Minibinder variants against a Bet v I/Major latex protein domain

Target, a Bet v I/Major latex protein domain-containing protein from Lamiales: MGITKLSQEIKVQISPKRFFKAMVTESETNLPKVIPKAIKSVEILHGDGGSGTIRKTTFADGSAATYKIHALETENYECKFSMIEGSTLGDKLESIHFDQKIVDTKDGGCIVKLETEYHTKGDIQLSDDEIKVAKEQNIGYYSLAEETLLANPSICA

Starting design, an 85-residue minibinder: SEAVEFLVRVLMRMQREADTWAEARRRVRRFRRRYEARSRGGRVAASDDDEGETEQDEEYVEELAKYDPDELLPVIDFFLFLFPA

Backbone model:
């Protein structure tokens, strides 16, 4: 089993409190509103939203993924979670692990400090090109949320 | 590489322009099919059986056909693999 680590900083023009609320807090209500192009629904299968929570995300194409929340540090705007099931894992991946921390830039915006670990099956390793794609997809995900929040000031206000 | 950088920008544009990721995925799959056919010896599949997004997509296919499909096809496949992640 191989592990590929990515580290990214993604600048977002939304306050840290609002962006954390949009992306993390009450995800079953907020994520479908904030990222409607990608997320159809979110269901809490077990837990209260904090550590130990199991949630299922159904994506816009009907596919689904199961996530486990390992840590929720609301005061620090940090959430650690993993995709543990989903068609996205396919033949190559056993799991994907995220450490997401939102940091105030003190200009009305925030930076998402994202650490991602791709845990691969067998001797599979992700190429530099695959890593490039992964980084761009992560940026795209947060950019979709930013777009909604900028266009709709009342969402997660 | 320069080719991969351009390709990734094209794919991300397709994703951004779509109303949903499902639509984006269909556009990227169609693009992949046309690119592979063009790069490996011209038109193998019926080129008009899928309504493409624009003439722009055909321009991307033609521009990218200058590059090695063995370099670019795995990138497209991984992009599709990460949908909807």
């Amino acid at each position: 089993m191989g592990i590929t680590k990515l580290s990214q900083e993604i600048k977002v023009q939304i306050s840290p409190k609002r962006f954390f609320k949009a992306m993390v807090t009450e995800s079953e209500t907020n994520l479908p509103k904030v990222i409607p192009k990608a997320i159809k629904s979110v269901e809490i299968l077990h837990g209260d939203g904090g550590s130990g929570t199991i949630r299922k995300t159904t994506f816009a194409d009907g596919s689904a993924a199961t996530y486990k929340i390992h840590a929720l540090e609301t005061e620090n705007y940090e959430c650690k979670f993993s995709m543990i099931e989903g068609s996205t894992l396919g033949d190559k991946l056993e799991s994907i692990h995220f450490d997401q921390k939102i940091v105030d830039t003190k200009d009305g915006g925030c930076i998402v400090k994202l650490e991602t670990e791709y845990h691969t099956k067998g001797d599979i390793q992700l190429s530099d090109d695959e890593i490039k794609v992964a980084k761009e997809q992560n940026i795209g995900y947060y950019s979709l949320a930013e777009e909604t929040l900028l266009a709709n000031p009342s969402i997660c206000a | 590489s320069e080719a991969v950088e351009f390709l990734v920008r094209v794919l991300m544009r397709m994703q951004r322009e779509a109303d949903t990721w499902a639509e984006a995925r269909r556009r990227v799959r169609r693009f992949r099919r046309r690119y592979e056919a063009r790069s490996r010896g011209g038109r193998v599949a019926a080129s008009d059986d899928d309504e493409g997004e624009t003439e722009q997509d055909e321009e991307y296919v033609e521009e990218l056909a200058k590059y090695d499909p063995d370099e670019l096809l795995p990138v497209i496949d991984f992009f599709l693999f990460l949908f909807p992640a």

One side of the site is a target helix that presents charged D129, K132 and E136 alongside nonpolar V133 and A134 and polar Q137. The binder lays its first and fourth helices against it. The binder's second helix meets target loop residues K37, A38 and D61, while its C-terminal tail lies by target F59 and T88. All structures and binding outcomes described here are computed, and none has been measured.

Each candidate is made from the best design so far and compared with it, beginning with the starting design. Mutations always refer to the binder.

1. With A85→D, the candidate is expected to be a much weaker binder. A85 is the binder's last residue and rests against target T88. The variant has no reliably modelled pose, so its new contacts are unknown. Aspartate adds a negative charge beside the chain's terminal carboxylate, and removing water from both may be costly at this spot. A85 stays.

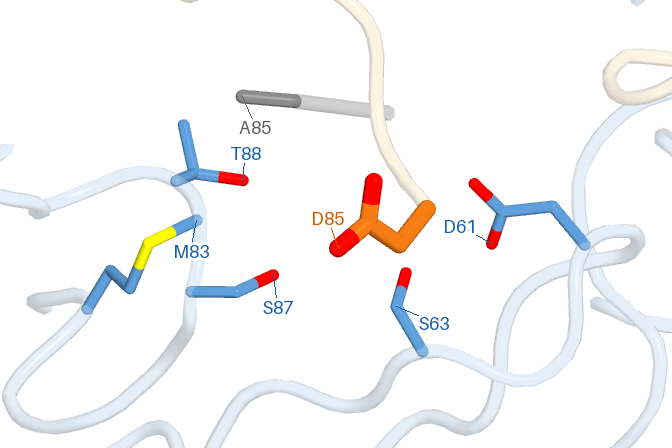
A85→D laid onto the earlier design's pose, with the old side chain gray, the new one orange and target D61, S63, M83, S87 and T88 blue. In every panel, a dashed line is a polar contact in that particular model; the text goes by what most predictions agree on, which may be fewer bonds.

2. V8→F, W21→F and P84→R together are expected to give a far weaker binder. In the starting design, V8 in the first helix touches target E136, and P84 in the tail touches target F59. W21, in the second helix, lies against target A38 and L144 and shares a backbone hydrogen bond with K37. The candidate cannot be placed with confidence. Crowding at position 8, a smaller ring at 21 or a charge beside target F59 could each be responsible, and all three mutations are dropped.

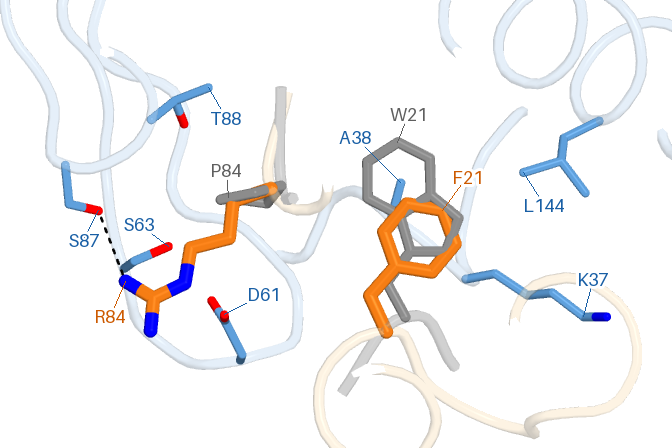
P84→R and W21→F, shown with target K37, A38, D61, T88 and L144.

3. The candidate carrying M12→H and V75→Y is expected to be a much weaker binder. Both original residues face the target helix: M12, from the binder's first helix, contacts E136, and V75, from its fourth, contacts D129. The mutations replace a flexible chain and a compact one with rigid rings, which may fit poorly between helices. There is no dependable pose to check this against, and the pair alone cannot show which mutation matters. Neither is kept.

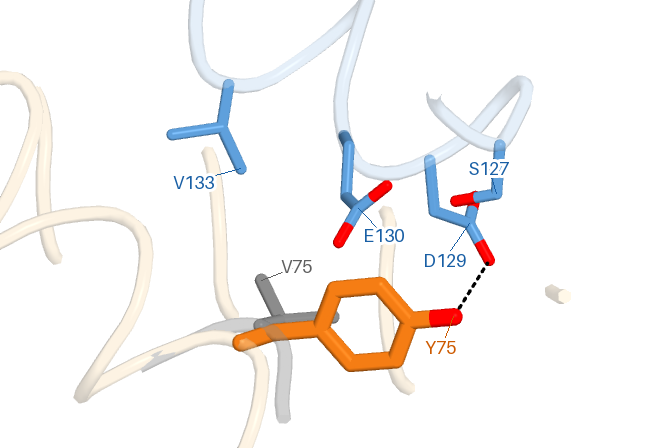
V75→Y beside target S127, D129, E130 and V133.

4. A much weaker binder is also expected from E5→K with F78→N. E5, in the first helix, lies against target K132, so a lysine would bring two positive charges together. F78, in the fourth helix, covers target L126, E130 and V133, a surface that a small polar asparagine could hardly span. Either effect is plausible, but the variant's placement is too uncertain to confirm them. The starting design remains the best design so far.

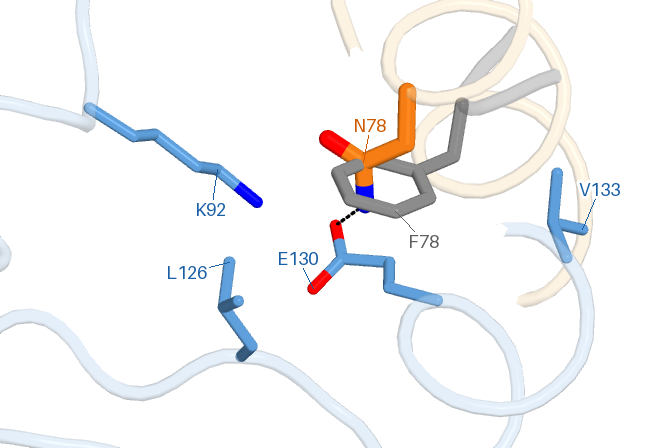
F78→N among target K92, L126, E130 and V133.

5. Combining D19→E, R25→D and F79→Y is expected to make a far weaker binder. Loop residue D19 only grazes target K37. R25, in the second helix, forms a salt bridge with target D61, which an aspartate would probably repel. F79, in the fourth helix, sits on target V133 and Q137, with a backbone hydrogen bond to the latter, and may lack room for an added hydroxyl. No trustworthy pose emerges, so the cause is unresolved, and the set is discarded.

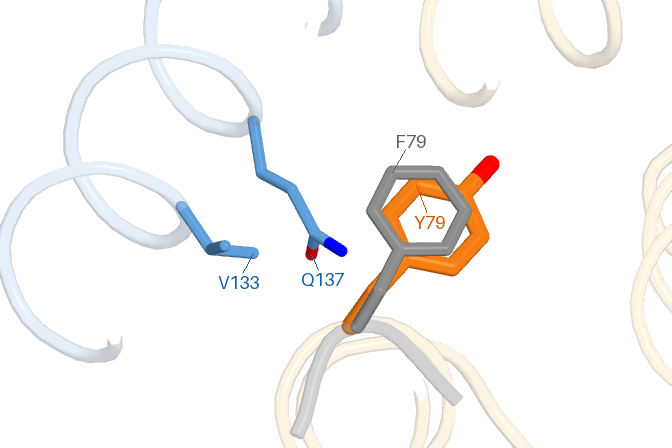
F79→Y next to target V133 and Q137.

6. V75→Y on its own is expected to yield a much weaker binder. Valine sits against target D129, whereas the tyrosine variant has no reliable placement. This mutation is therefore enough to account for the loss in candidate 3, although M12→H is not shown to be harmless. The likely reading is that the fourth helix passes too close to the target here to admit a large ring. V75 is retained.

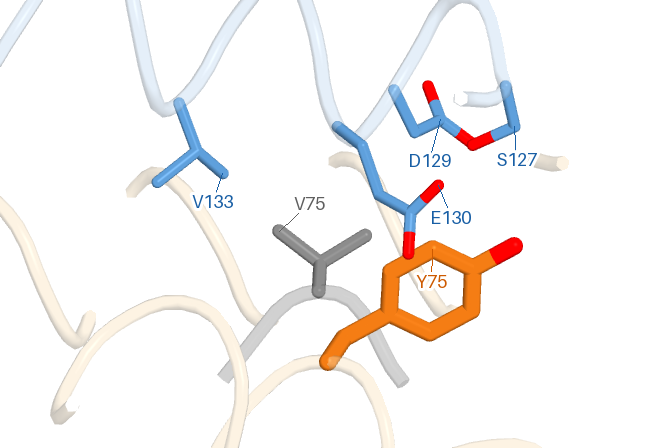
V75→Y with target S127, D129, E130 and V133 around it.

7. With V8→I, the candidate is expected to be a much stronger binder. Valine reaches only target E136, while isoleucine keeps that contact and extends to K132 and V133. Its extra carbon appears to fill a gap between the helices, meeting nonpolar V133 and probably the hydrocarbon stems of the two charged residues, while preserving valine's branched shape. This becomes the best design so far, and I8 is carried forward.

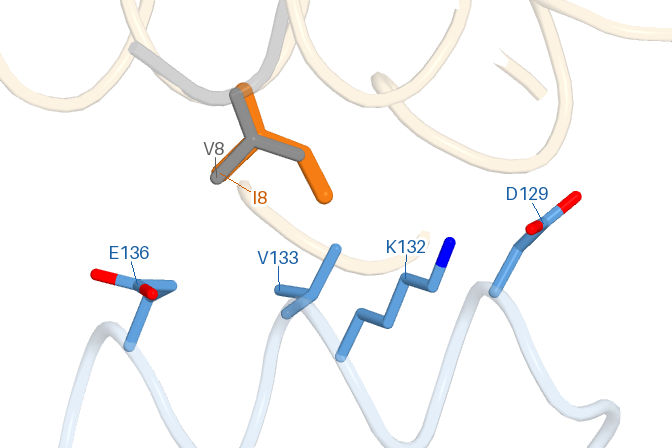
V8→I facing target D129, K132, V133 and E136.

8. V75→W paired with L82→N is expected to produce a far weaker binder. Tryptophan puts another large ring where valine meets target D129. L82, just past the fourth helix, covers target V133 and A134, nonpolar side chains that offer an asparagine no hydrogen bonds. The complex cannot be modelled confidently. Candidate 6 makes the bulk at position 75 suspect, but the effect of L82→N cannot be separated from it. Both are dropped.

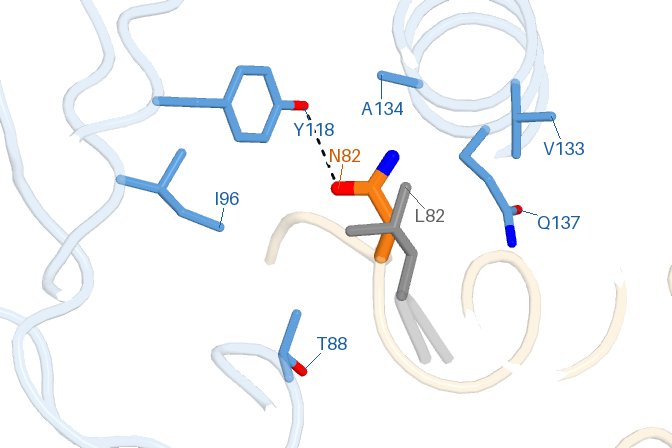
L82→N amid target T88, I96, Y118, V133, A134 and Q137.

9. A stronger binder is expected from E5→D together with F81→L. In the best design so far, E5 forms a salt bridge with target K132, and the shorter aspartate preserves it. At the end of the fourth helix, binder F81 lies against target L89, K92 and L93, whereas leucine settles against T88. The smaller side chain may seat this end of the helix more comfortably, although neither mutation is tested alone. Both join I8 in the best design so far.

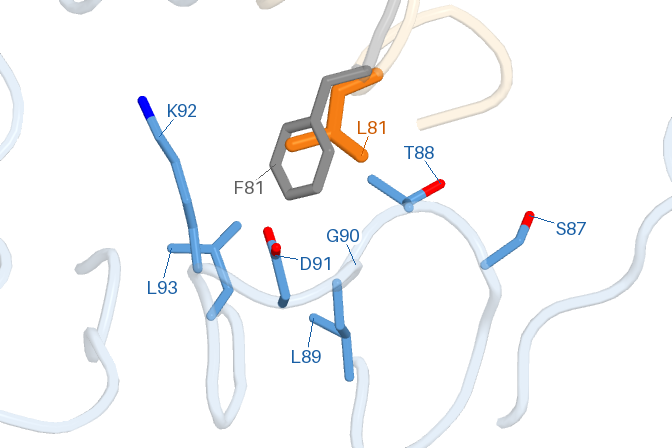
F81→L along the target stretch from S87 to L93.

10. I8→A is expected to leave a much weaker binder. Isoleucine spans target K132, V133 and E136, while alanine scarcely reaches V133. Elsewhere, binder F78 loses its contact with target V133, and F79 loses its backbone hydrogen bond to Q137. New contacts from binder W21, V75 and L82, to target Y141, V133 and Q137 respectively, evidently do not compensate. Together with candidate 7, this suggests that filling the space at position 8 supports the packing along the target helix. I8 stays.

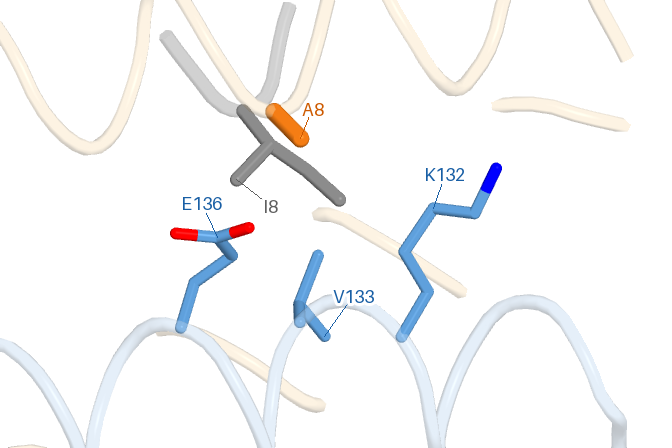
I8→A opposite target K132, V133 and E136.

11. The candidate with D5→V, R16→K and P84→T is expected to be a weaker binder. Valine at position 5 gives up the salt bridge to target K132 and finds no lasting contact. K16, in the first helix, keeps the backbone hydrogen bond that arginine makes with target K37. T84 still touches target F59 and adds hydrogen bonding to T88, and binder L82 gains contact with Q137. The lost salt bridge, or the loss of proline's rigidity, may outweigh these additions. None of the mutations is kept.

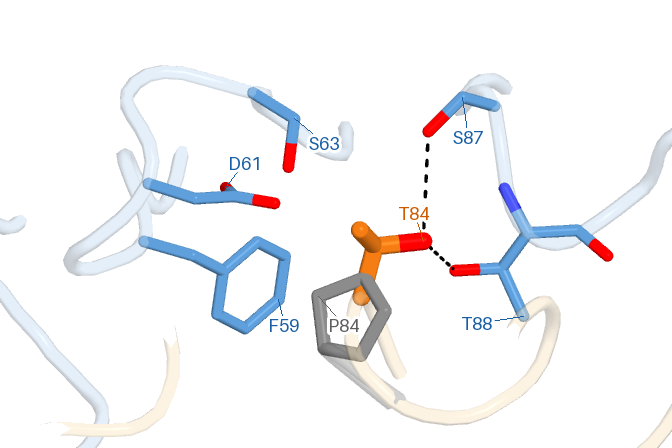
P84→T near target F59, D61, S63, S87 and T88.

12. D5→A, M12→E and A85→F are together expected to give a weaker binder. Alanine loses the salt bridge to target K132, and E12 puts a negative charge close to target E136. F85 exchanges alanine's contact with target T88 for a largely aromatic pocket of target Y67, F81, F98, L114, Y141 and Y142, with a backbone hydrogen bond to Y141. Nearby, binder L81 trades packing for a backbone hydrogen bond at T88, and F79 loses its bond to Q137. The charge changes in the first helix could be masking a useful pocket contact, so phenylalanine cannot be judged separately. The best design so far is unchanged.

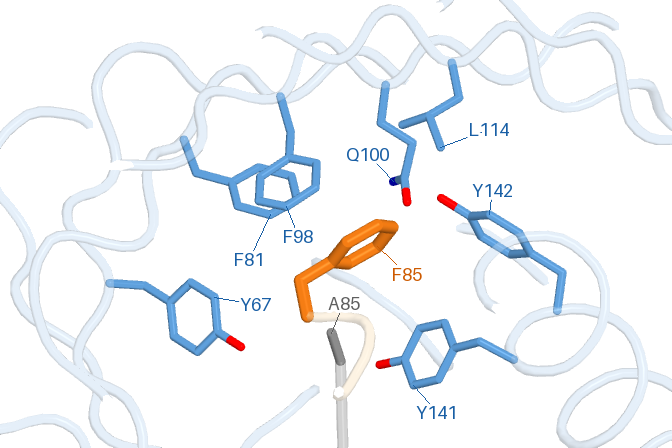
A85→F, with the old binder laid onto the new pose, among target Y67, F81, F98, L114, Y141 and Y142.

13. With A22→I, the candidate is expected to be about as strong a binder as the best design so far. A22, in the second helix, touches target D61, and isoleucine reaches A60 as well. This loop seems to have room for a larger side chain, but the additional contact brings no clear benefit. A22 is retained.

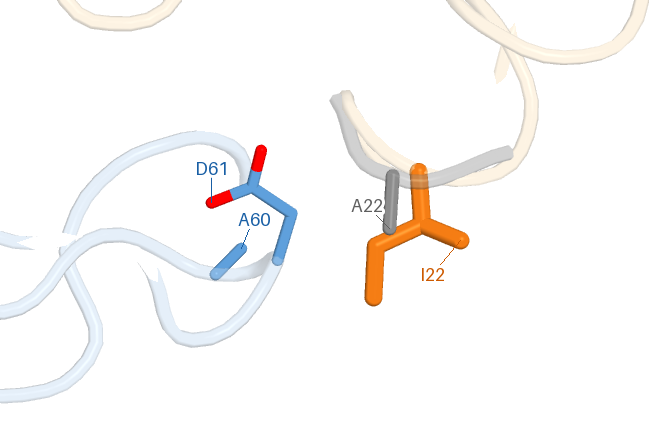
A22→I beside target A60 and D61.

14. S47→G, F83→N and A85→Q in combination are expected to make a stronger binder. Loop position 47 has no persistent target contact before or after. In the tail, F83 only brushes target Q137, whereas N83 lies against target F59 and M83 and makes backbone and side-chain hydrogen bonds with T88. Q85 leaves T88 for the aromatic pocket, contacting target F81, F98 and Y141, with a hydrogen bond to Y142 and a backbone hydrogen bond to Y67. Binder L81 gains a backbone hydrogen bond to T88 as F79 loses its own to Q137. Neutral amides plausibly suit this mix of rings and hydroxyl groups, which the shorter, charged aspartate of candidate 1 may not. No single mutation can take the credit, and all three are carried forward.

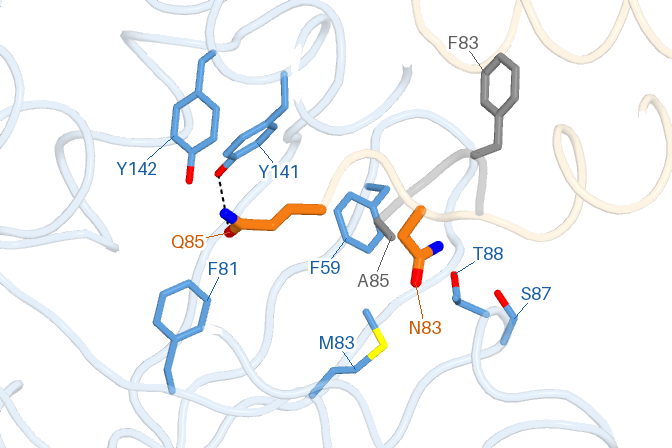
A85→Q and F83→N with target F59, F81, M83, T88, Y141 and Y142.

15. L81→I is expected to give neither a stronger nor a weaker binder. Leucine touches target T88 and has a backbone hydrogen bond to it, while isoleucine exchanges that packing for further backbone bonding. Contact with target Q137 passes from binder F79 to W21. These small trades appear to cancel, as might be expected of two aliphatic side chains of equal size. L81 stays.

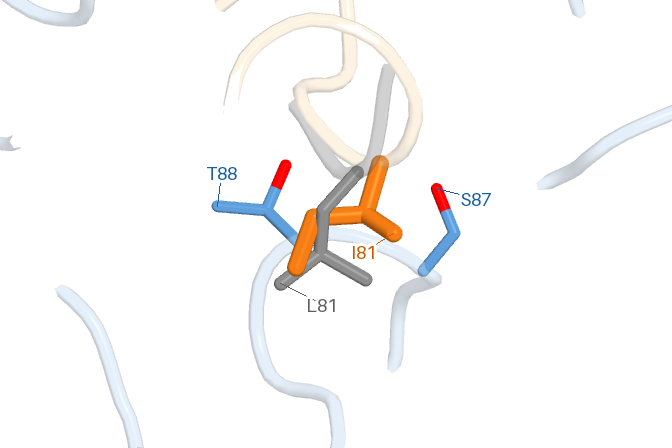
L81→I next to target S87 and T88.

The best design overall is candidate 14, which carries E5→D, V8→I, S47→G, F81→L, F83→N and A85→Q. It is expected to be a much stronger binder than the starting design, and its interface is modelled with confidence.

Final sequence: SEAVDFLIRVLMRMQREADTWAEARRRVRRFRRRYEARSRGGRVAAGDDDEGETEQDEEYVEELAKYDPDELLPVIDFFLLLNPQ

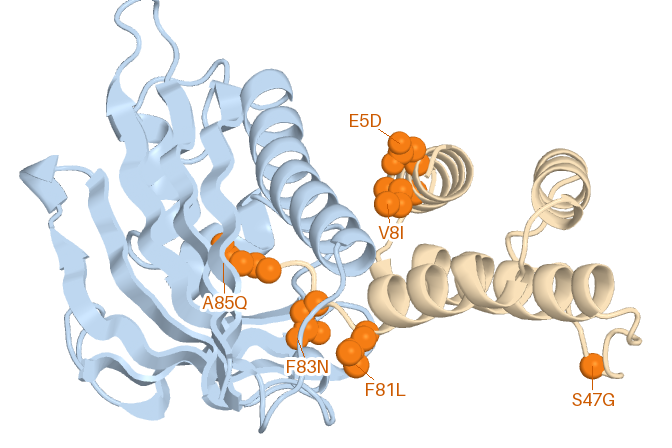
The whole final complex, with the target pale blue, the binder pale orange and the side chains that differ from the start as orange spheres.

Against the target helix, the predictions favor close nonpolar packing bordered by a complementary charge. The clearest preference is at binder position 8, where isoleucine spans target K132, V133 and E136 and does much better than valine or alanine. Position 75 favors compact valine over a large ring. An acidic residue at position 5 pairs with target K132, and hydrophobic F78, F79 and L82 surround target V133, while W21 and R25 hold the target loops at K37 and D61. These last six positions change only in combinations, so their individual importance is less certain.

At the binder's C-terminal end, the predictions favor leucine or isoleucine at 81, with neutral amides at 83 and 85 flanking P84. This arrangement hydrogen bonds with target T88 and reaches the pocket around Y67, Y141 and Y142. The predictions argue most directly against alanine at 8, tyrosine at 75 and aspartate at 85. More tentatively, they disfavor small polar residues at 78 and 82, and like charges facing target D61, K132 or E136.